# Editing a minibinder against the omega subunit of RNA polymerase

The target is the omega subunit of DNA-directed RNA polymerase from Bacilli.

Target sequence: MLYPSIDNLLLKIDSKYSLVTVAAKRARYMQLENDKGVLPSYQSDKFVGKALEEIHAGKLVLQNDDK

The starting design is a 94-residue helical minibinder: SKIKKALEAIAELLIIILKDNDEDEEENEEFDKEFKKLKKKDSKETVKKLVKFVDKALKKLKKSKKLDDQQKQAVKLAEELIDELEPLIAEYLS

Modelled complex:
């Protein structure tokens, strides 16, 4: 075998990759559009922090290549 | 490539944290401009530059004392992801 199991690496990477991707896309969208967010309140006043709070709350629906 | 897209996502996350902290607005805007140039090409050279870009952004953020709890979680997530990607990056660049 040429490397560690690709399936094992992809399982670990896929969930973190998804979190990073969704958080980055949402935070960038909020920055560009001056979006106030979808939650009634936030603990963070920063875009990445707000994006993570939205993901944790299950409110984030982002589509690839769709703003 | 999947490696470039993963590095792009990490880099974008870190840039947004850097800009939100606003410790050096002019430097952070230059980071964002350089990142946007790197997104346009998909080559081994671009991947090498993205790795260096992510490393630089992480080093800057790890020195910052202005990060809130959610931002710290995002930096930790980015570090964990880049650590897990390293063998795949090394293979891609070989």
């Amino acid at each position: 075998m040429l490397y560690p199991s690709i399936d094992n690496l992809l399982l670990k990477i896929d969930s973190k990759y998804s979190l990073v991707t969704v958080a980055a896309k949402r935070a960038r969208y909020m920055q560009l559009e001056n979006d106030k967010g979808v939650l009634p309140s936030y603990q963070s006043d920063k875009f990445v922090g707000k994006a993570l709070e939205e993901i944790h709350a299950g409110k984030l629906v982002l589509q690839n290549d769709d703003k | 490539s999947k490696i470039k897209k993963a590095l792009e996502a990490i880099a974008e996350l870190l840039i947004i944290i850097l800009k939100d902290n606003d410790e050096d607005e002019e430097e952070n805007e230059e980071f964002d401009k350089e990142f946007k140039k790197l997104k346009k090409k998909d080559s081994k050279e671009t991947v090498k530059k993205l790795v260096k870009f992510v490393d630089k952004a992480l080093k800057k953020l790890k020195k910052s004392k202005k990060l809130d709890d959610q931002q710290k979680q995002a930096v930790k997530l980015a570090e964990e992801l880049i650590d897990e990607l390293e063998p795949l990056i090394a293979e891609y660049l070989s």

The binder meets the target mainly through helices 1 and 4. Helix 1 lays Leu13, Ile16 and Ile17 across a patch formed by target Val20, Ala23, Ala24, Ala27 and Val48. On helix 4, Leu77 and Leu81 touch target Val20, while Glu80 and Glu84 form salt bridges with target Lys16.

All structures and binding outcomes here are computed, and none has been checked by experiment. Each round edits the working design, meaning the best so far, and is compared with it.

Round 1. Leu13→Arg is predicted to strongly disfavor complex formation. Binder Leu13 rests on target Val20, Ala23, Ala24 and Val48, and with arginine there, no reliable binding arrangement emerges. This nonpolar patch probably cannot compensate for burying a charge. The edit is dropped.

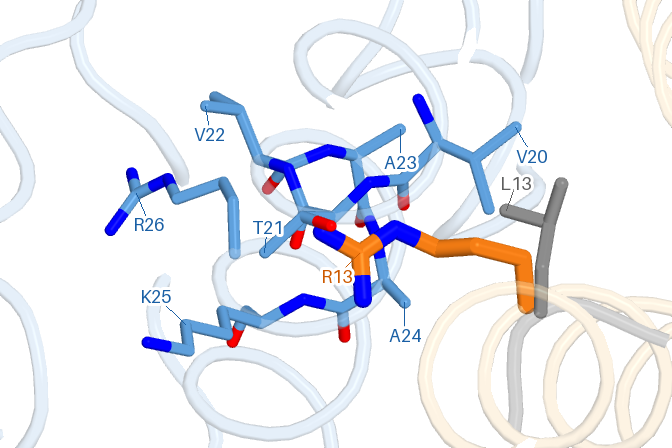
Leu13→Arg, overlaid on the earlier pose near target Val20, Ala23 and Ala24, with the old side chain gray, the new one orange and target residues blue. Throughout, dashed lines are the polar contacts of just the one model drawn; some don't hold up in repeat predictions, and the text doesn't count them.

Round 2. The binder bearing Ala9→Ile/Ile16→Phe/Gln70→His/Glu84→Met is expected to stick to the target less well than the working design. The new side chains reach further, with Phe16 adding target Gln31 and Phe47, but the salt bridges from binder Glu84 to target Lys16 and binder Asp32 to target Arg28 disappear. No single edit can be blamed, and none is kept.

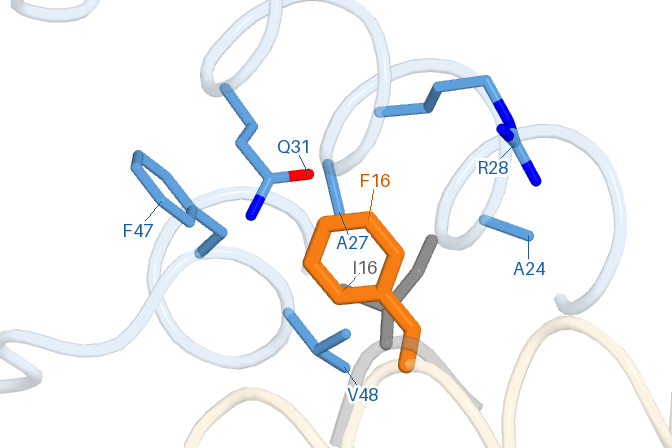
Ile16→Phe among target Ala24, Ala27, Arg28, Gln31, Phe47 and Val48.

Round 3. Gln70→Lys, compared with the working design, produces roughly equivalent predicted binding. Near the start of helix 4, Gln70 touches target Gly49, and lysine adds Ser44 and Glu53. Losses elsewhere, including binder Asp20's backbone hydrogen bond to target Lys46, may offset this. Glutamine stays.

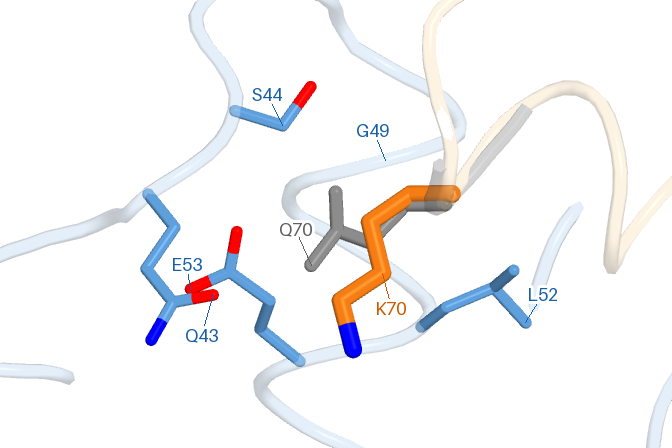
Gln70→Lys beside target Ser44, Gly49 and Glu53.

Round 4. Taken on its own, Lys2→Tyr appears to favor binding in the model. At the beginning of helix 1, lysine has no lasting contact, whereas tyrosine lies against target Tyr17, plausibly a good match of aromatic surfaces. Binder Lys5 also meets Tyr17 now, and binder Gln73 gains a hydrogen bond to the backbone of target Leu2. This becomes the working design.

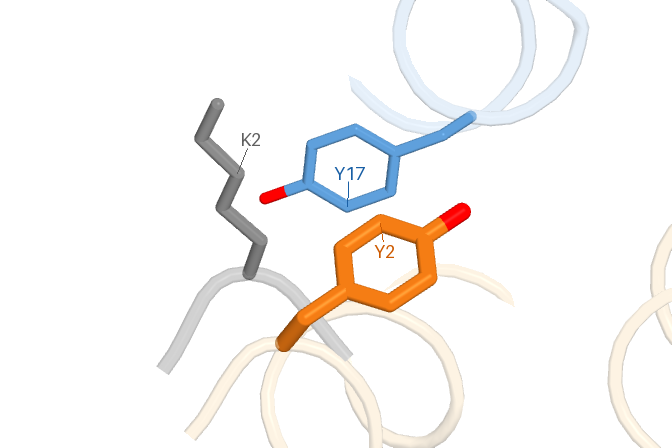
Lys2→Tyr with target Tyr17.

Round 5. Gln70→Met renders the binder less potent in predicted binding. Methionine keeps target Ser44 and Gly49 and trades Glu53 for Tyr3, Pro4 and Leu52. Meanwhile, binder Asp69 and Gln73 lose hold of target Leu2. Since lysine is tolerated here, the site may prefer a polar tip. The edit is dropped.

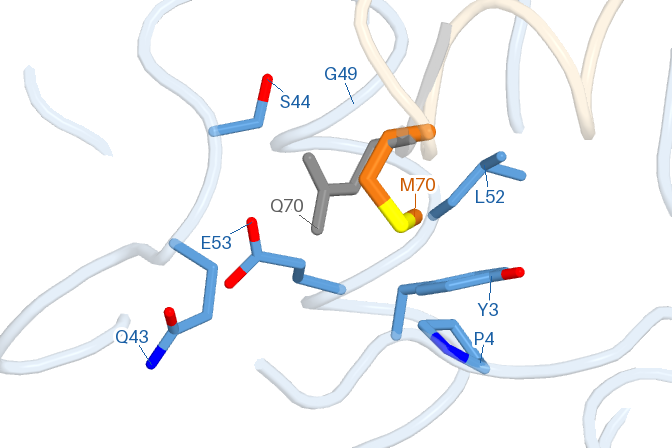
Gln70→Met among target Tyr3, Pro4, Ser44, Gly49, Leu52 and Glu53.

Round 6. With Glu12→Arg/Ile16→Ala/Asp69→Ala/Gln71→Glu, the binder is predicted to rank far below the working design. Glu71 gains a salt bridge to target Lys46, but Arg12 gives up the one to target Arg28, and Ala69 leaves target Leu2. Ala16 only grazes target Ala27, Arg28 and Val48, which isoleucine covers well. That thinner packing is a plausible cause, though it is not tested alone. The set is discarded.

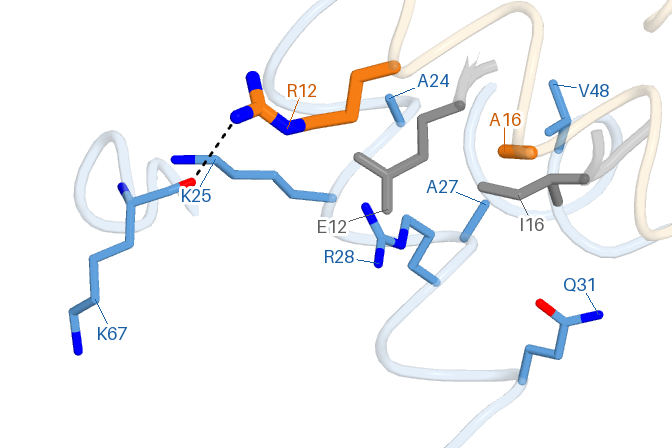
Ile16→Ala and Glu12→Arg near target Ala24, Lys25, Ala27, Arg28 and Val48.

Round 7. Asp20→Ser/Gln73→Met/Glu80→Pro/Leu81→Ile is expected to strongly disfavor complex formation. Ser20 loses aspartate's hydrogen bonds to the backbone of target Phe47 and Val48, and Met73 loses glutamine's to target Leu2 and Pro4. Ile81 no longer reaches target Tyr17. Pro80 removes a salt bridge to target Lys16 and may also distort helix 4. Any of these could contribute, and none is kept.

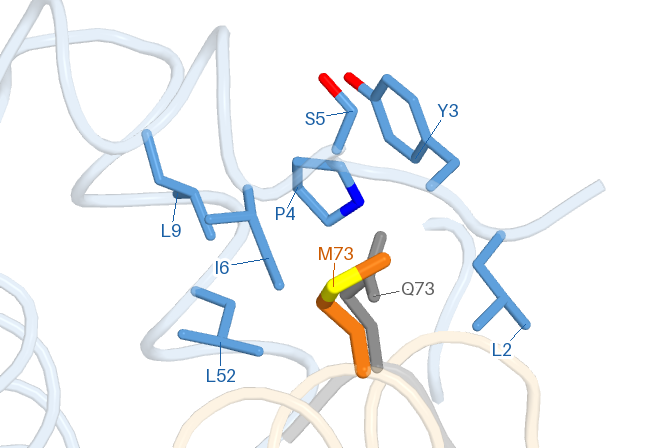
Gln73→Met beside target Leu2, Pro4, Ser5, Ile6 and Leu52.

Round 8. The binder bearing Leu77→Tyr is predicted to stick less well than the working design. Leucine nestles among target Ile6, Lys16, Leu19 and Val20, while tyrosine keeps only Leu19 of these and reaches Leu52. The larger, polar-tipped ring seems to fit this hollow poorly, so leucine stays.

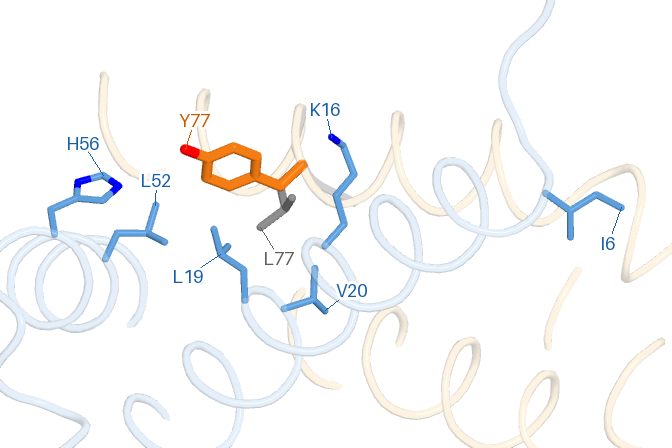
Leu77→Tyr among target Ile6, Lys16, Leu19, Val20 and Leu52.

Round 9. Lys5→Arg/Glu12→Arg/Lys19→Tyr/Gln71→Glu, compared with the working design, produces tighter predicted binding. Arg5 stays on target Tyr17, while Arg12 loses the salt bridge to target Arg28 and only brushes Ala24. Tyr19 skims target Gln31 and removes a positive charge from beside Arg28. Glu71 forms a salt bridge with target Lys46, which also gains a hydrogen bond from binder Asn21. The credit cannot be divided, and all four edits carry forward. Two of them also appear in round 6, which suggests that the alanines cause the trouble there.

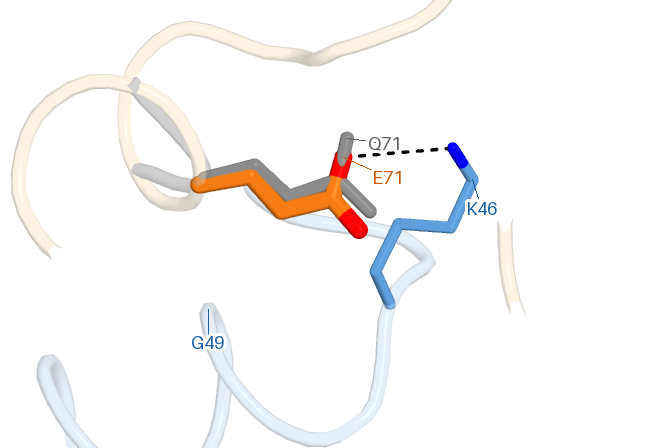
Gln71→Glu with target Lys46 and Gly49.

Round 10. Taken together, Tyr2→Leu/Ala6→Phe/Lys72→Tyr/Lys76→Gln appear to strongly disfavor binding in the model. Phe6 touches target Tyr17, as alanine does, but Leu2 loses that contact. Tyr72 and Gln76 let go of target Leu2 and Ile6, and binder Gln73 loses its hydrogen bonds to the target backbone. The weakened hold on both Tyr17 and the target's N-terminus may explain the drop. The set is discarded.

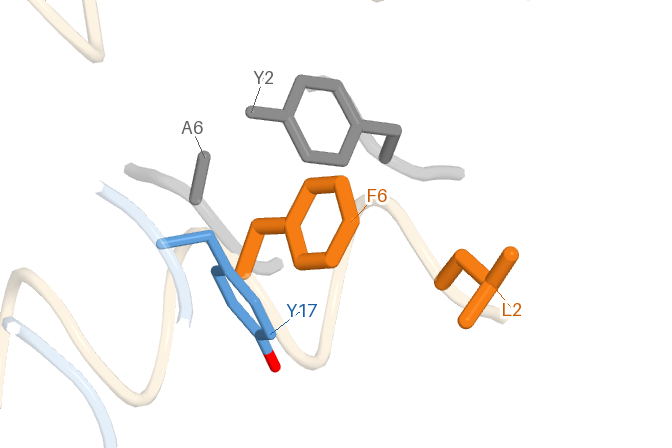
Ala6→Phe and Tyr2→Leu around target Tyr17.

Round 11. Glu71→Gln renders the binder neither more nor less potent in predicted binding. Glutamine still lies against target Lys46, although the salt bridge and binder Asn21's hydrogen bond are gone. The bridge thus seems dispensable, and the gain in round 9 probably owes more to the other edits. Glu71 stays.

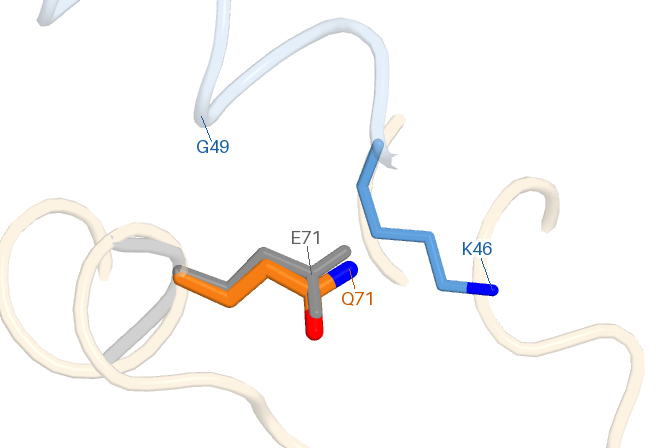
Glu71→Gln with target Lys46 and Gly49.

Round 12. With Glu71→Lys, the binder is predicted to rank far below the working design. The edit puts a positive charge where glutamate pairs with target Lys46, and the model finds no dependable complex. Since neutral glutamine is tolerated, repulsion is a likelier explanation than the missing salt bridge. The edit is dropped.

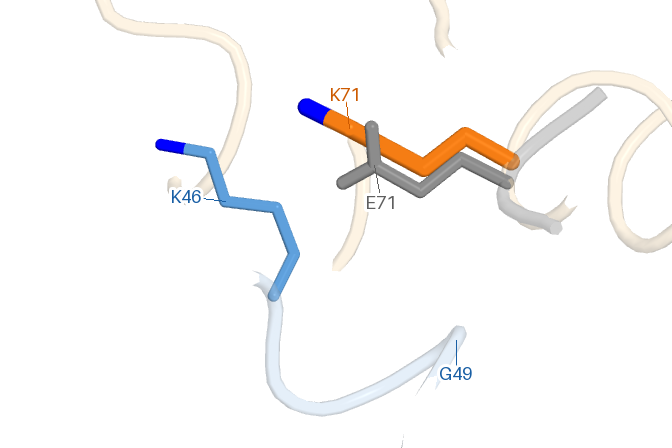
Glu71→Lys with target Lys46 and Gly49.

Round 13. Glu84→Ala is expected to strongly disfavor complex formation. This helix 4 residue loses its salt bridge to target Lys16 and touches target Ile13 instead, as binder Leu81 and Leu85 now do too. Binder Asp69, Lys72 and Gln73 lose contacts with target Leu2, suggesting that the bridge helps position the whole helix. Glutamate stays.

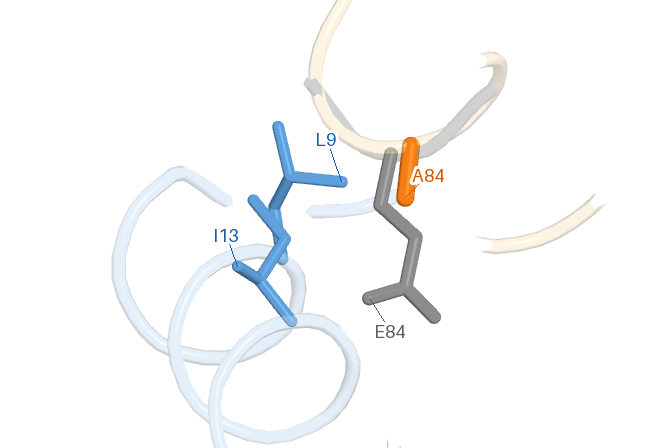
Glu84→Ala near target Leu9 and Ile13, with the old binder overlaid on the new pose.

Round 14. The binder bearing Tyr2→Met/Leu13→Val/Lys72→Glu/Leu81→Lys is predicted to stick far less well than the working design. No trustworthy pose remains, so the new contacts are unknown. The edits remove the ring beside target Tyr17, shorten the side chain on the nonpolar patch, reverse a charge near target Leu2 and put a charge by target Lys16 and Val20. Each could do harm, and none is kept.

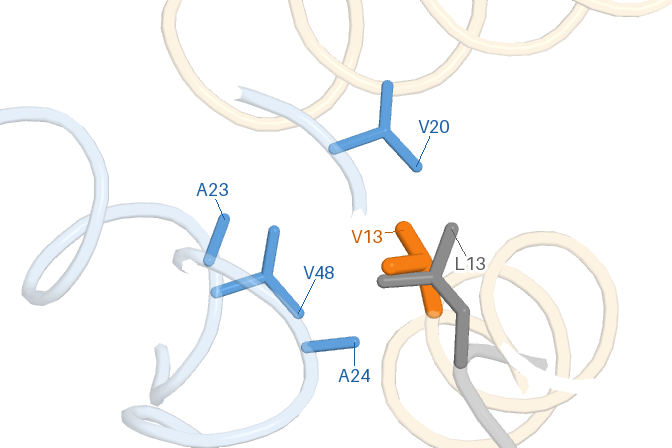
Leu13→Val at target Val20, Ala23, Ala24 and Val48.

Round 15. Arg5→Asn/Ile17→Arg/Leu77→Phe/Glu80→Leu, compared with the working design, produces much looser predicted binding. Again the model cannot place the binder with confidence. The original residues touch target Tyr17, Val48, the hollow beside Leu19, and Lys16, respectively. A charge against Val48, a crowded hollow or the lost salt bridge to Lys16 could each be responsible. The set is discarded.

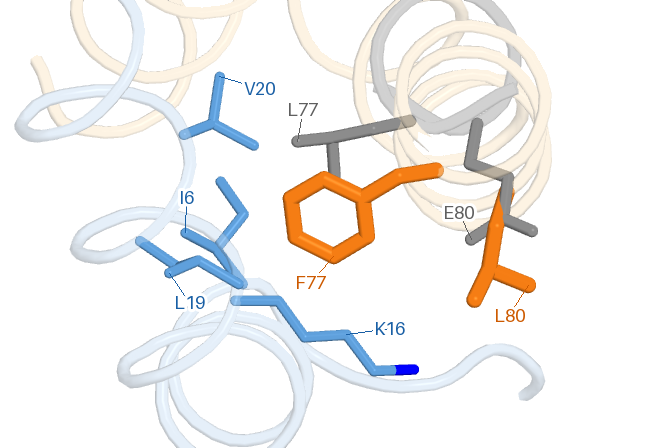
Leu77→Phe and Glu80→Leu near target Ile6, Lys16, Leu19 and Val20.

Round 16. Taken on its own, Glu84→Leu appears to disfavor binding in the model. Leucine exchanges the salt bridge for packing against target Lys12, Ile13 and Lys16, much as methionine does in round 2. The loss is milder than with alanine, perhaps because the larger side chain partly compensates for the missing charge pair. Glutamate stays.

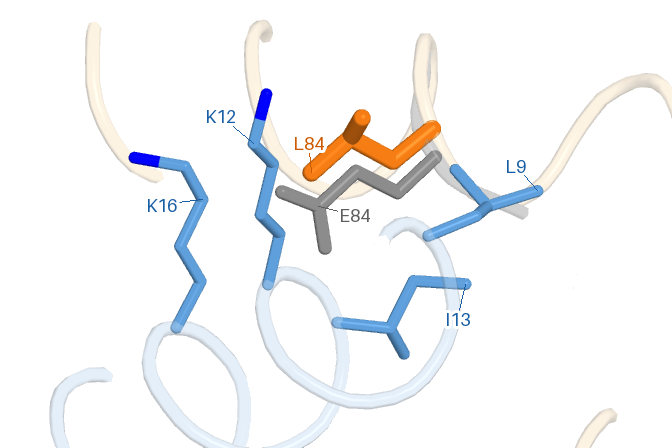
Glu84→Leu near target Lys12, Ile13 and Lys16, with the old binder overlaid on the new pose.

The best design overall comes from round 9 and carries Lys2→Tyr/Lys5→Arg/Glu12→Arg/Lys19→Tyr/Gln71→Glu. It is predicted to bind far better than the starting design, with a confidently modelled interface.

Final sequence: SYIKRALEAIARLLIIILYDNDEDEEENEEFDKEFKKLKKKDSKETVKKLVKFVDKALKKLKKSKKLDDQEKQAVKLAEELIDELEPLIAEYLS

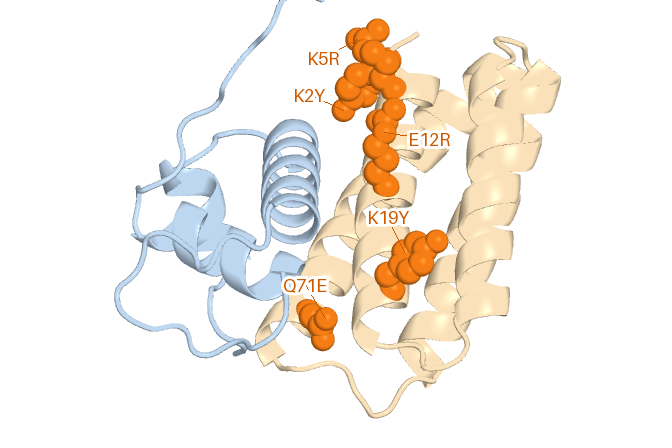
The whole final complex, with the target pale blue, the binder pale orange and side chains that differ from the start as orange spheres.

For this target, the predictions favor an aliphatic center, with binder Leu13, Ile16, Ile17, Leu77 and Leu81 covering the surface around target Val20 and Val48. At the edges, they favor tyrosine at binder position 2 against target Tyr17, and glutamate at 84 facing target Lys16. Position 71 accepts glutamate or glutamine, and position 70 glutamine or lysine. Binder Asp20 and Gln73 hydrogen-bond to the target backbone and Glu80 pairs with target Lys16, so they seem worth keeping, though none is tested alone.

The predictions argue against arginine at binder position 13, methionine at 70, lysine at 71, tyrosine at 77 and nonpolar replacements at 84. Touching more of this target is not enough, especially when it costs the hold on target Lys16 or on the N-terminal backbone.